Tuning a minibinder against a bacterial DUF7336 domain-containing protein

Target, possibly a single domain of the protein: MTRVFLLEHLHLLGEDEEDVKALGIYSTREAAVAAVERFRKLPGFRDTPQMANHSKPGPAEGFNIDEYELDQDNWSEGYETQWM

Starting binder, 63 residues: NPLDRFRVTVEIFEREPSALLLERLGAIAARAIRRMPESRRGLSIIVRDYRGRVVARIRIERL

Folding the sequences together gives this model.
């Protein structure tokens, strides 16, 4: 199963503003995690070094790793339409 | 609140946005909705690529 990992950083600019940066795409989760450690040392990122919490409660800003599955069919069962 | 409704507005500043950008926008919006406090009515998100350029803006409004 082939997956890629997108590393992002979320930064809160104020009450109702976020800034989301794409940082890199990695072939393994371990590579993305290693990249987080490198970014944690850089200006800006070192001020918000945590992993972003996507569930409440918790920190809203920080690093995020999204996983994307490659070469995988979706809708493996097909579909049926419910006509209303 | 499971009965909440949200309006998601996306402005894309790329002439030919990639499928990956579009997937990013969906994931960003979904993540923001999951974390939005019940008291918050709106949120604006600047989306940047790996070069730091603004490639999209997402606005989320609780209806």
């Amino acid at each position: 199963m082939t997956r890629v990992f997108l590393l992002e950083h979320l930064h809160l600019l104020g009450e109702d503003e976020e800034d989301v940066k794409a940082l890199g795409i990695y072939s393994t989760r371990e590579a993305a995690v290693a990249a987080v450690e490198r970014f944690r040392k850089l200006p800006g990122f070192r001020d918000t070094p945590q992993m972003a919490n996507h569930s409440k409660p918790g920190p809203a800003e920080g690093f995020n790793i999204d996983e994307y599955e490659l070469d995988q069919d979706n809708w493996s069962e097909g579909y049926e339409t419910q006509w209303m | 609140n499971p009965l909440d409704r949200f309006r998601v507005t996306v402005e894309i500043f790329e002439r030919e946005p990639s499928a990956l950008l579009l997937e990013r926008l969906g994931a960003i919006a979904a993540r923001a909705i999951r974390r939005m406090p019940e008291s918050r009515r709106g949120l604006s998100i600047i989306v940047r690529d790996y070069r730091g350029r603004v490639v999209a803006r997402i606005r989320i409004e609780r209806l």

The site is a largely acidic set of strands and loops. The binder's first helix lies across target Glu8, Val20, Asp66 and Tyr68, while its second strand pairs with the target backbone between Asp16 and Ala22. All structures and binding effects here are computed, and only experiments could confirm them. Each mutant changes the running best binder, initially the starting sequence.

What does p.Glu23Arg + p.Ala27Arg do in the first helix?

Result: The mutant comes out ahead in the prediction and becomes the running best. Binder position 23 still rests on target Tyr68. Where alanine hardly reached the target, Arg27 lies against Tyr68 and hydrogen-bonds to the Glu67 backbone. The added positive charge probably suits this acidic surface.

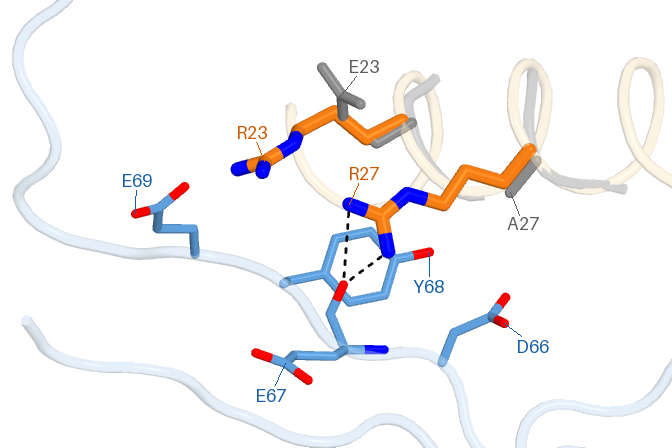
Binder p.Glu23Arg + p.Ala27Arg, with old side chains gray, new ones orange and target Asp66 to Glu69 blue. Throughout, dashed lines are the polar contacts of just the one model drawn; the text follows the consensus of the predictions, so the two can differ.

How does p.Arg24Ile + p.Arg35Asn fare in the same helix?

Result: It falls far behind, with no reliable bound arrangement predicted. Binder Arg24 had formed a salt bridge with target Glu8, and binder Arg35 had bonded to the target Gly58 backbone. Either arginine, or both, may anchor the helix.

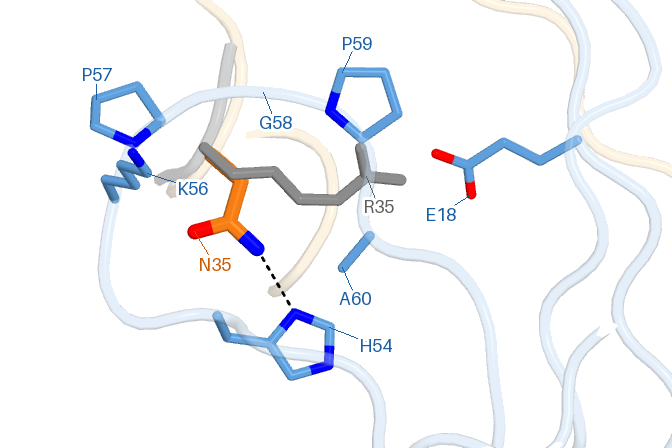
Binder p.Arg35Asn near target Glu18, His54 and Gly58.

What about p.Ile45Met + p.Arg48His in the pairing strand?

Result: The prediction puts it behind. Methionine loses isoleucine's packing against target Glu18 and Val20, while histidine keeps the backbone pairing but gives up the salt bridge to target Asp19. Either loss could matter.

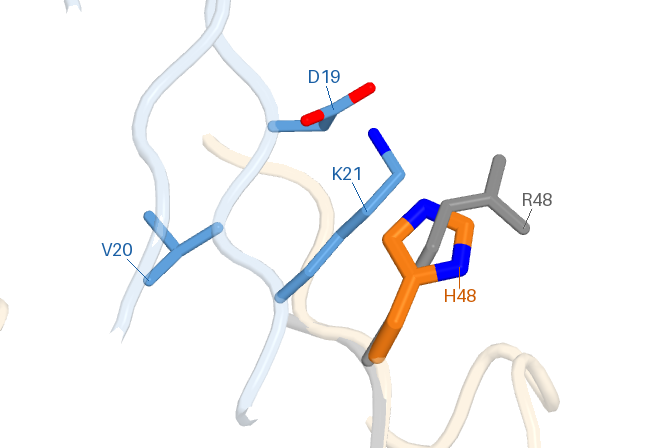
Binder p.Arg48His beside target Asp19, Val20 and Lys21.

Where does p.Ser44Ala + p.Tyr50Gln land?

Result: It comes out about level and is not kept. Binder position 44 bonds to target Asp16 and Glu18 through its backbone, which alanine can also do. The loop glutamine sits closer against target Ala22, without evident benefit.

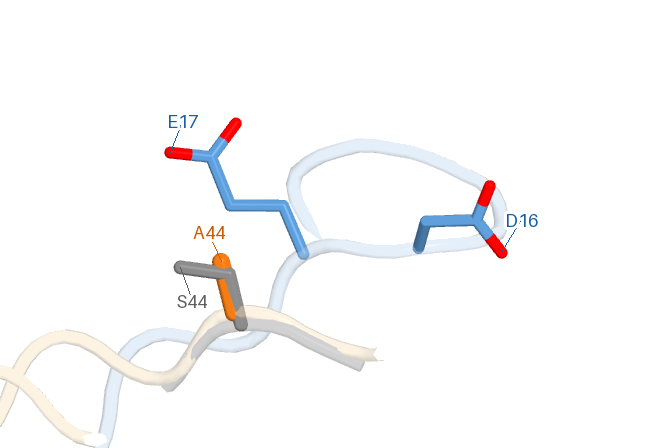
Binder p.Ser44Ala beside target Asp16 and Glu17.

What follows from p.Arg27Tyr + p.Arg40Lys?

Result: This mutant comes out behind in the prediction. Tyrosine still touches target Tyr68 but lacks the bond to the Glu67 backbone. The loop lysine preserves the salt bridge to target Asp16, making position 27 the likelier cause.

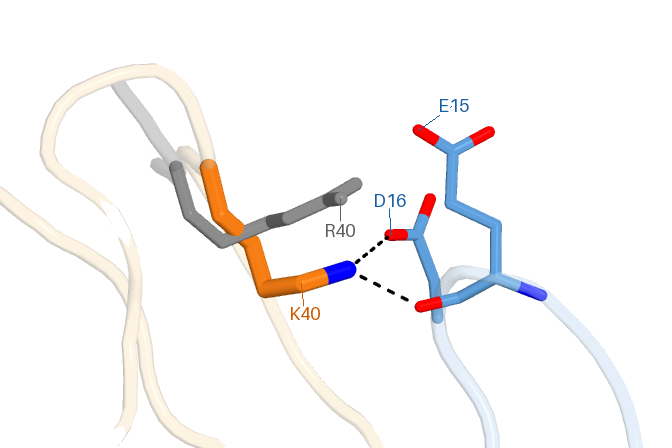
Binder p.Arg40Lys near target Glu15 and Asp16.

How does the strand respond to p.Leu43Ala + p.Ile46Val?

Result: Predicted binding is about the same, and the running best stays. The smaller side chains shed packing against target Asp16, Glu18 and Asp19, but valine maintains the backbone pairing, which seems to matter more here.

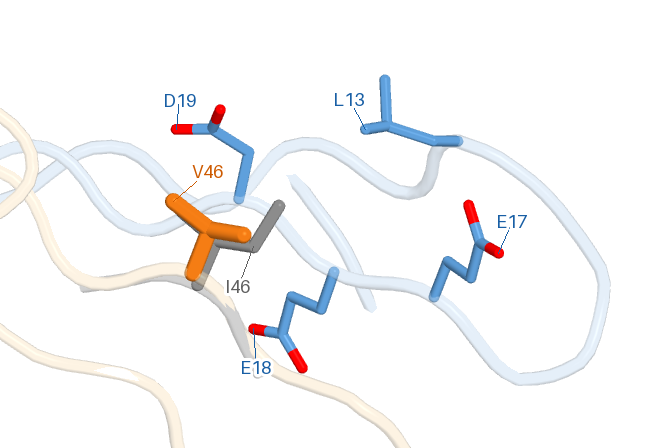
Binder p.Ile46Val alongside target Glu17, Glu18 and Asp19.

What happens with p.Arg27Trp + p.Tyr50Gln?

Result: It ends up behind in the prediction. Tryptophan meets target Tyr68 without bonding to Glu67, and glutamine again contacts target Ala22. Since that glutamine was tolerated in an earlier pair, suspicion falls on replacing binder Arg27.

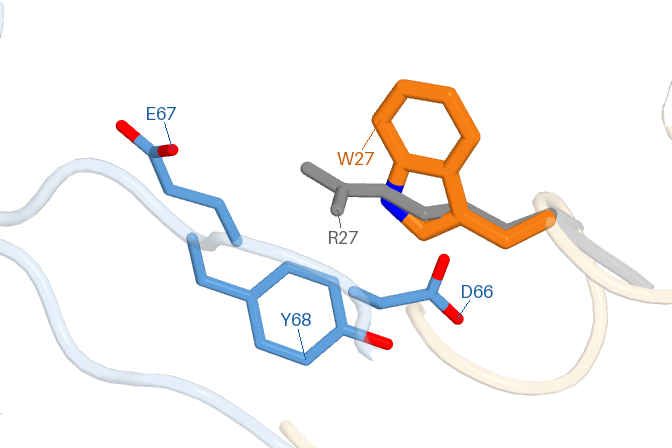
Binder p.Arg27Trp beside target Asp66, Glu67 and Tyr68.

How does p.Arg23Leu + p.Arg40Gln compare?

Result: The prediction is roughly a tie, so neither change is kept. Leucine maintains contact with target Tyr68, and glutamine replaces the salt bridge to target Asp16 with a hydrogen bond. Neither position appears to require a charge.

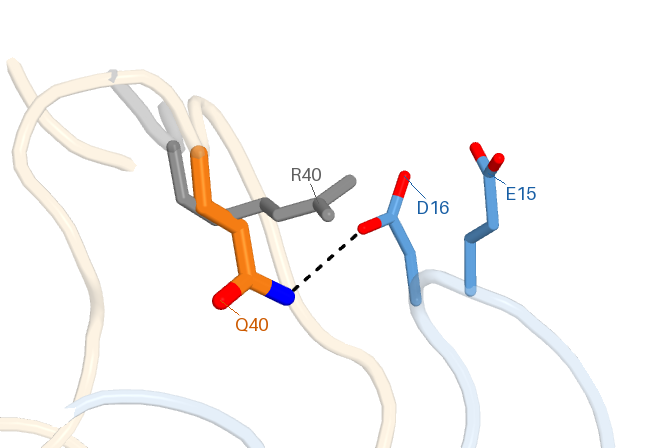
Binder p.Arg40Gln near target Glu15 and Asp16.

And p.Arg23Ala + p.Pro37Ile?

Result: This pair trails the running best in the prediction. Alanine still touches target Tyr68, but isoleucine loses the loop proline's contact with target Gly58. Binder Arg35 also loses its backbone-to-backbone bond there, and binder Arg40 its salt bridge to target Asp16. A shifted loop may be responsible, despite a new bridge from binder Arg41 to target Glu15.

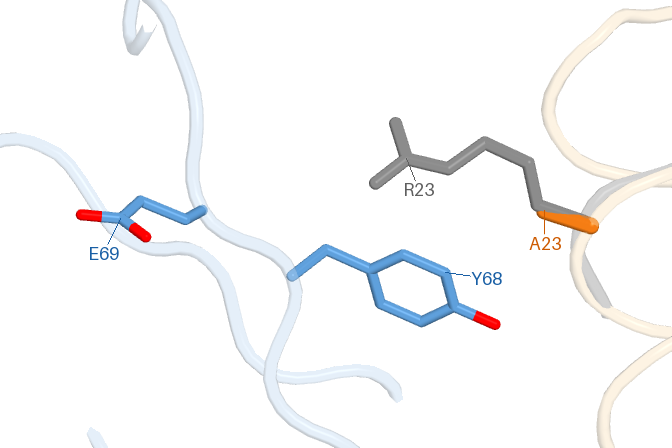
Binder p.Arg23Ala beside target Tyr68 and Glu69.

What is the effect of p.Arg31Asp + p.Arg35Leu?

Result: It comes out far behind, and the prediction cannot place the binder with confidence. Binder Arg31 had bridged target Glu8 and Asp66, which would probably repel aspartate. Leucine, meanwhile, has no side-chain donor for the target Gly58 backbone. The two effects cannot be separated.

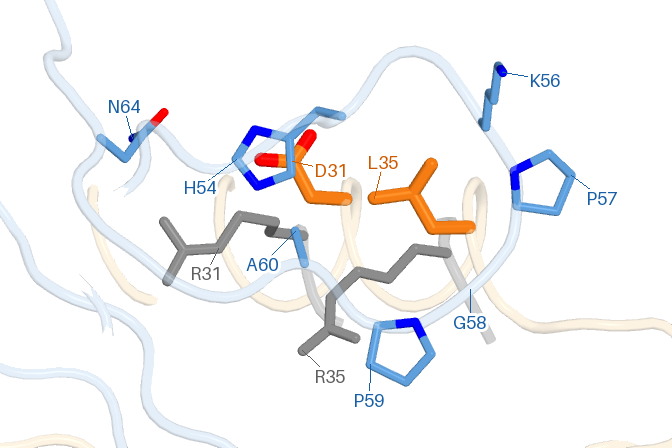
Binder p.Arg31Asp + p.Arg35Leu near target His54, Gly58 and Asn64.

Where does p.Ile28Asp + p.Asp49Met stand?

Result: The prediction leaves it far behind, without a dependable complex. Binder Ile28 had rested on target Val20, whereas loop residue Asp49 only grazed target Ala22. An acid facing Val20, close to target Glu8, is plausibly unfavorable, though methionine may contribute.

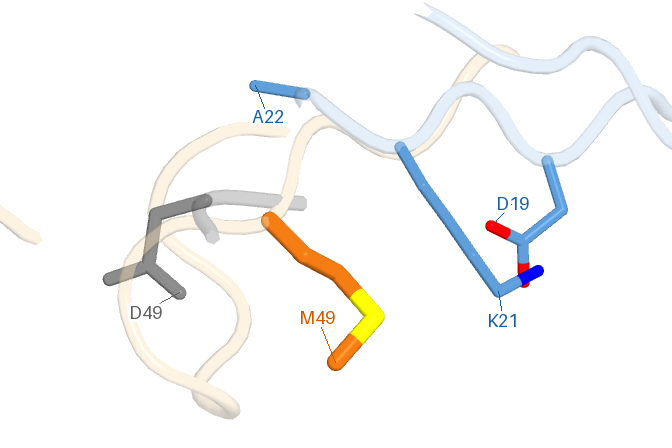
Binder p.Asp49Met, overlaid on the earlier design's pose, near target Asp19, Lys21 and Ala22.

What does p.Ala32Arg do alone?

Result: It comes out ahead in the prediction and is carried forward. Alanine had no consistent target contact, while arginine reaches from the helix to form a salt bridge with target Glu18. That likely explains the gain, perhaps helped by new bonds from binder Arg35 to the target backbone at Asn53 and Ser55.

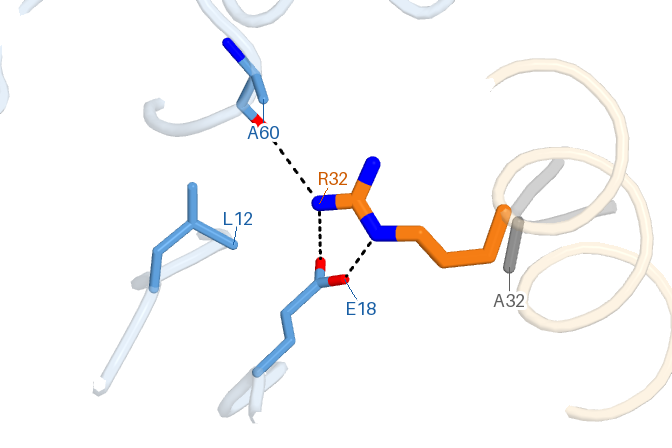
Binder p.Ala32Arg near target Leu12, Glu18 and Ala60.

How about p.Ser39Asp + p.Ile45Val?

Result: It finishes about level in the prediction and is set aside. Binder loop position 39 makes no lasting target contact either way, and valine, branched like isoleucine, preserves the packing on target Glu18 and Val20.

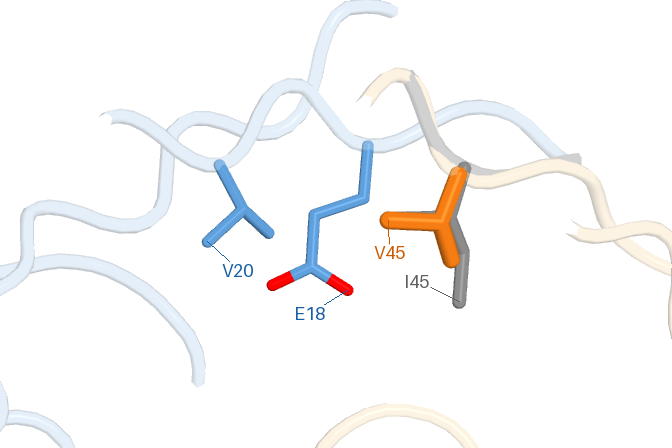
Binder p.Ile45Val against target Glu18 and Val20.

What comes of p.Arg27Lys + p.Asp49Pro?

Result: In the prediction it drops behind. Lysine retains arginine's contacts with target Glu67 and Tyr68, and proline, like aspartate, only brushes target Ala22. The contacts do not explain the decline.

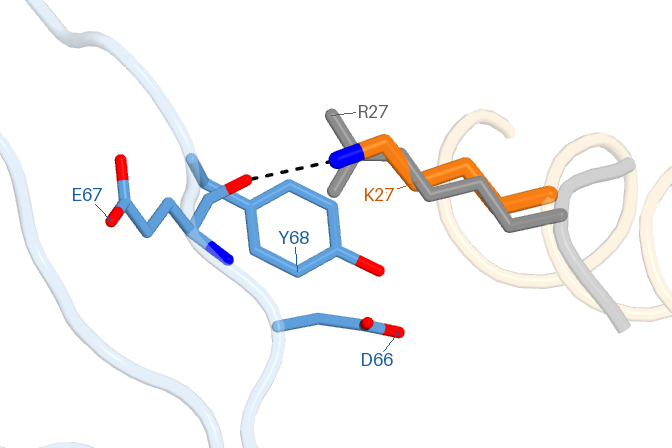
Binder p.Arg27Lys beside target Asp66, Glu67 and Tyr68.

How does p.Leu22Tyr + p.Ile45Val perform?

Result: The pair moves ahead in the prediction, and both changes join the running best. Valine keeps the packing on target Glu18 and Val20, and helix position 22 has no stable target contact before or after. Binder Arg23 gains a bond to the target Glu69 backbone. Because valine brought no gain in its earlier pairing, an indirect effect of tyrosine is plausible but unproven.

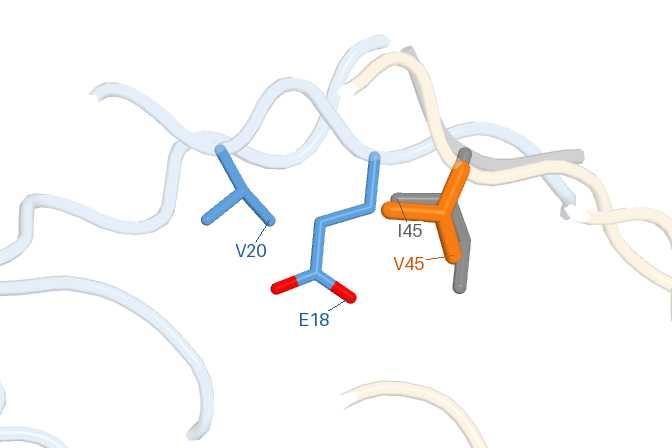
Binder p.Ile45Val with target Glu18 and Val20.

What does p.Ile28Asn do by itself?

Result: It comes out about even and is not adopted. Asparagine scarcely reaches target Val20, and binder Arg31 loses its bridge to target Glu8, but binder Val47 now contacts Val20, possibly compensating. Position 28 evidently tolerates a neutral polar side chain.

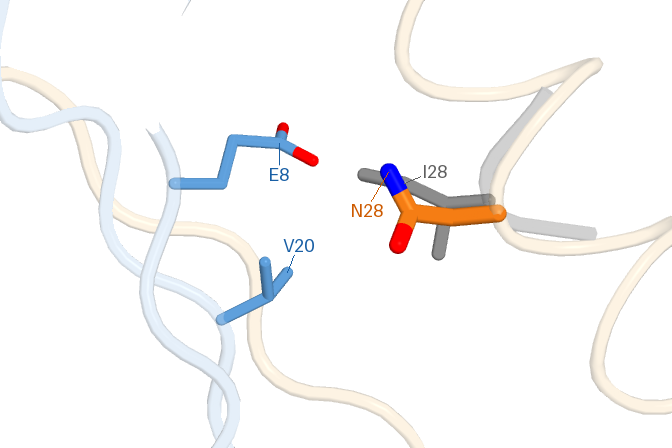
Binder p.Ile28Asn near target Glu8 and Val20.

What happens with p.Arg27Lys + p.Pro37Ser?

Result: The mutant comes out behind in the prediction. Lysine keeps the contacts with target Glu67 and Tyr68 and adds Asp66, while serine, like proline, just skims target Lys56. Binder Arg23 loses its bond to target Glu69. Both Lys27 mutants trail, suggesting a preference for arginine's broad guanidinium group, although each carries another change.

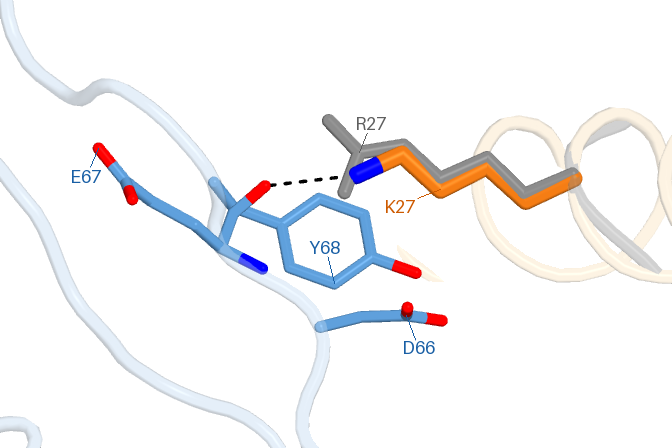
Binder p.Arg27Lys with target Asp66, Glu67 and Tyr68.

The overall best carries p.Leu22Tyr + p.Glu23Arg + p.Ala27Arg + p.Ala32Arg + p.Ile45Val. It comes out far ahead of the start in the prediction, with a confidently modelled interface.

Final binder: NPLDRFRVTVEIFEREPSALLYRRLGRIAARRIRRMPESRRGLSVIVRDYRGRVVARIRIERL

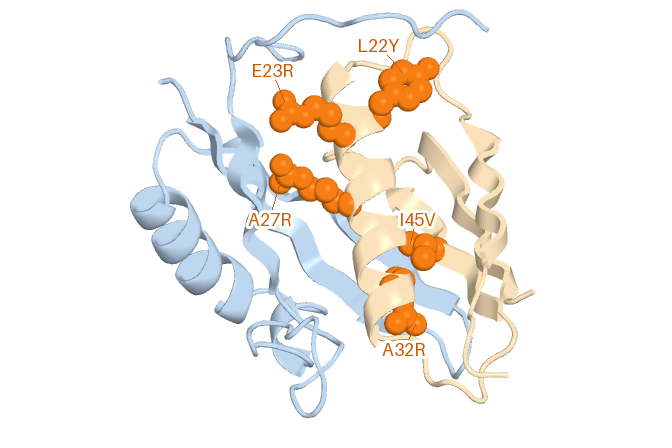
The final complex, with the target pale blue, the binder pale orange and side chains that differ from the start as orange spheres.

What does this target want from a binder? The predictions favor an arginine-rich helix, with binder Arg24, Arg31 and Arg32 meeting the target acids Glu8, Asp66 and Glu18, and binder Arg27 and Arg35 bonding to target backbone. Of these, only Arg32 is supported by a change made alone. Binder position 23 accepts arginine or leucine against target Tyr68, and position 28 accepts isoleucine or asparagine.

They also favor a strand paired through the backbone of binder positions 44, 46 and 48, with isoleucine or valine at 45 and arginine at 48 facing target Asp19. Smaller side chains are tolerated at 43, 44 and 46. Judging from paired changes, the things to avoid in the binder are acids at 28 or 31, lysine or aromatic rings at 27, and loss of Arg24 or Arg35, with caution also warranted in replacing Pro37 or Asp49.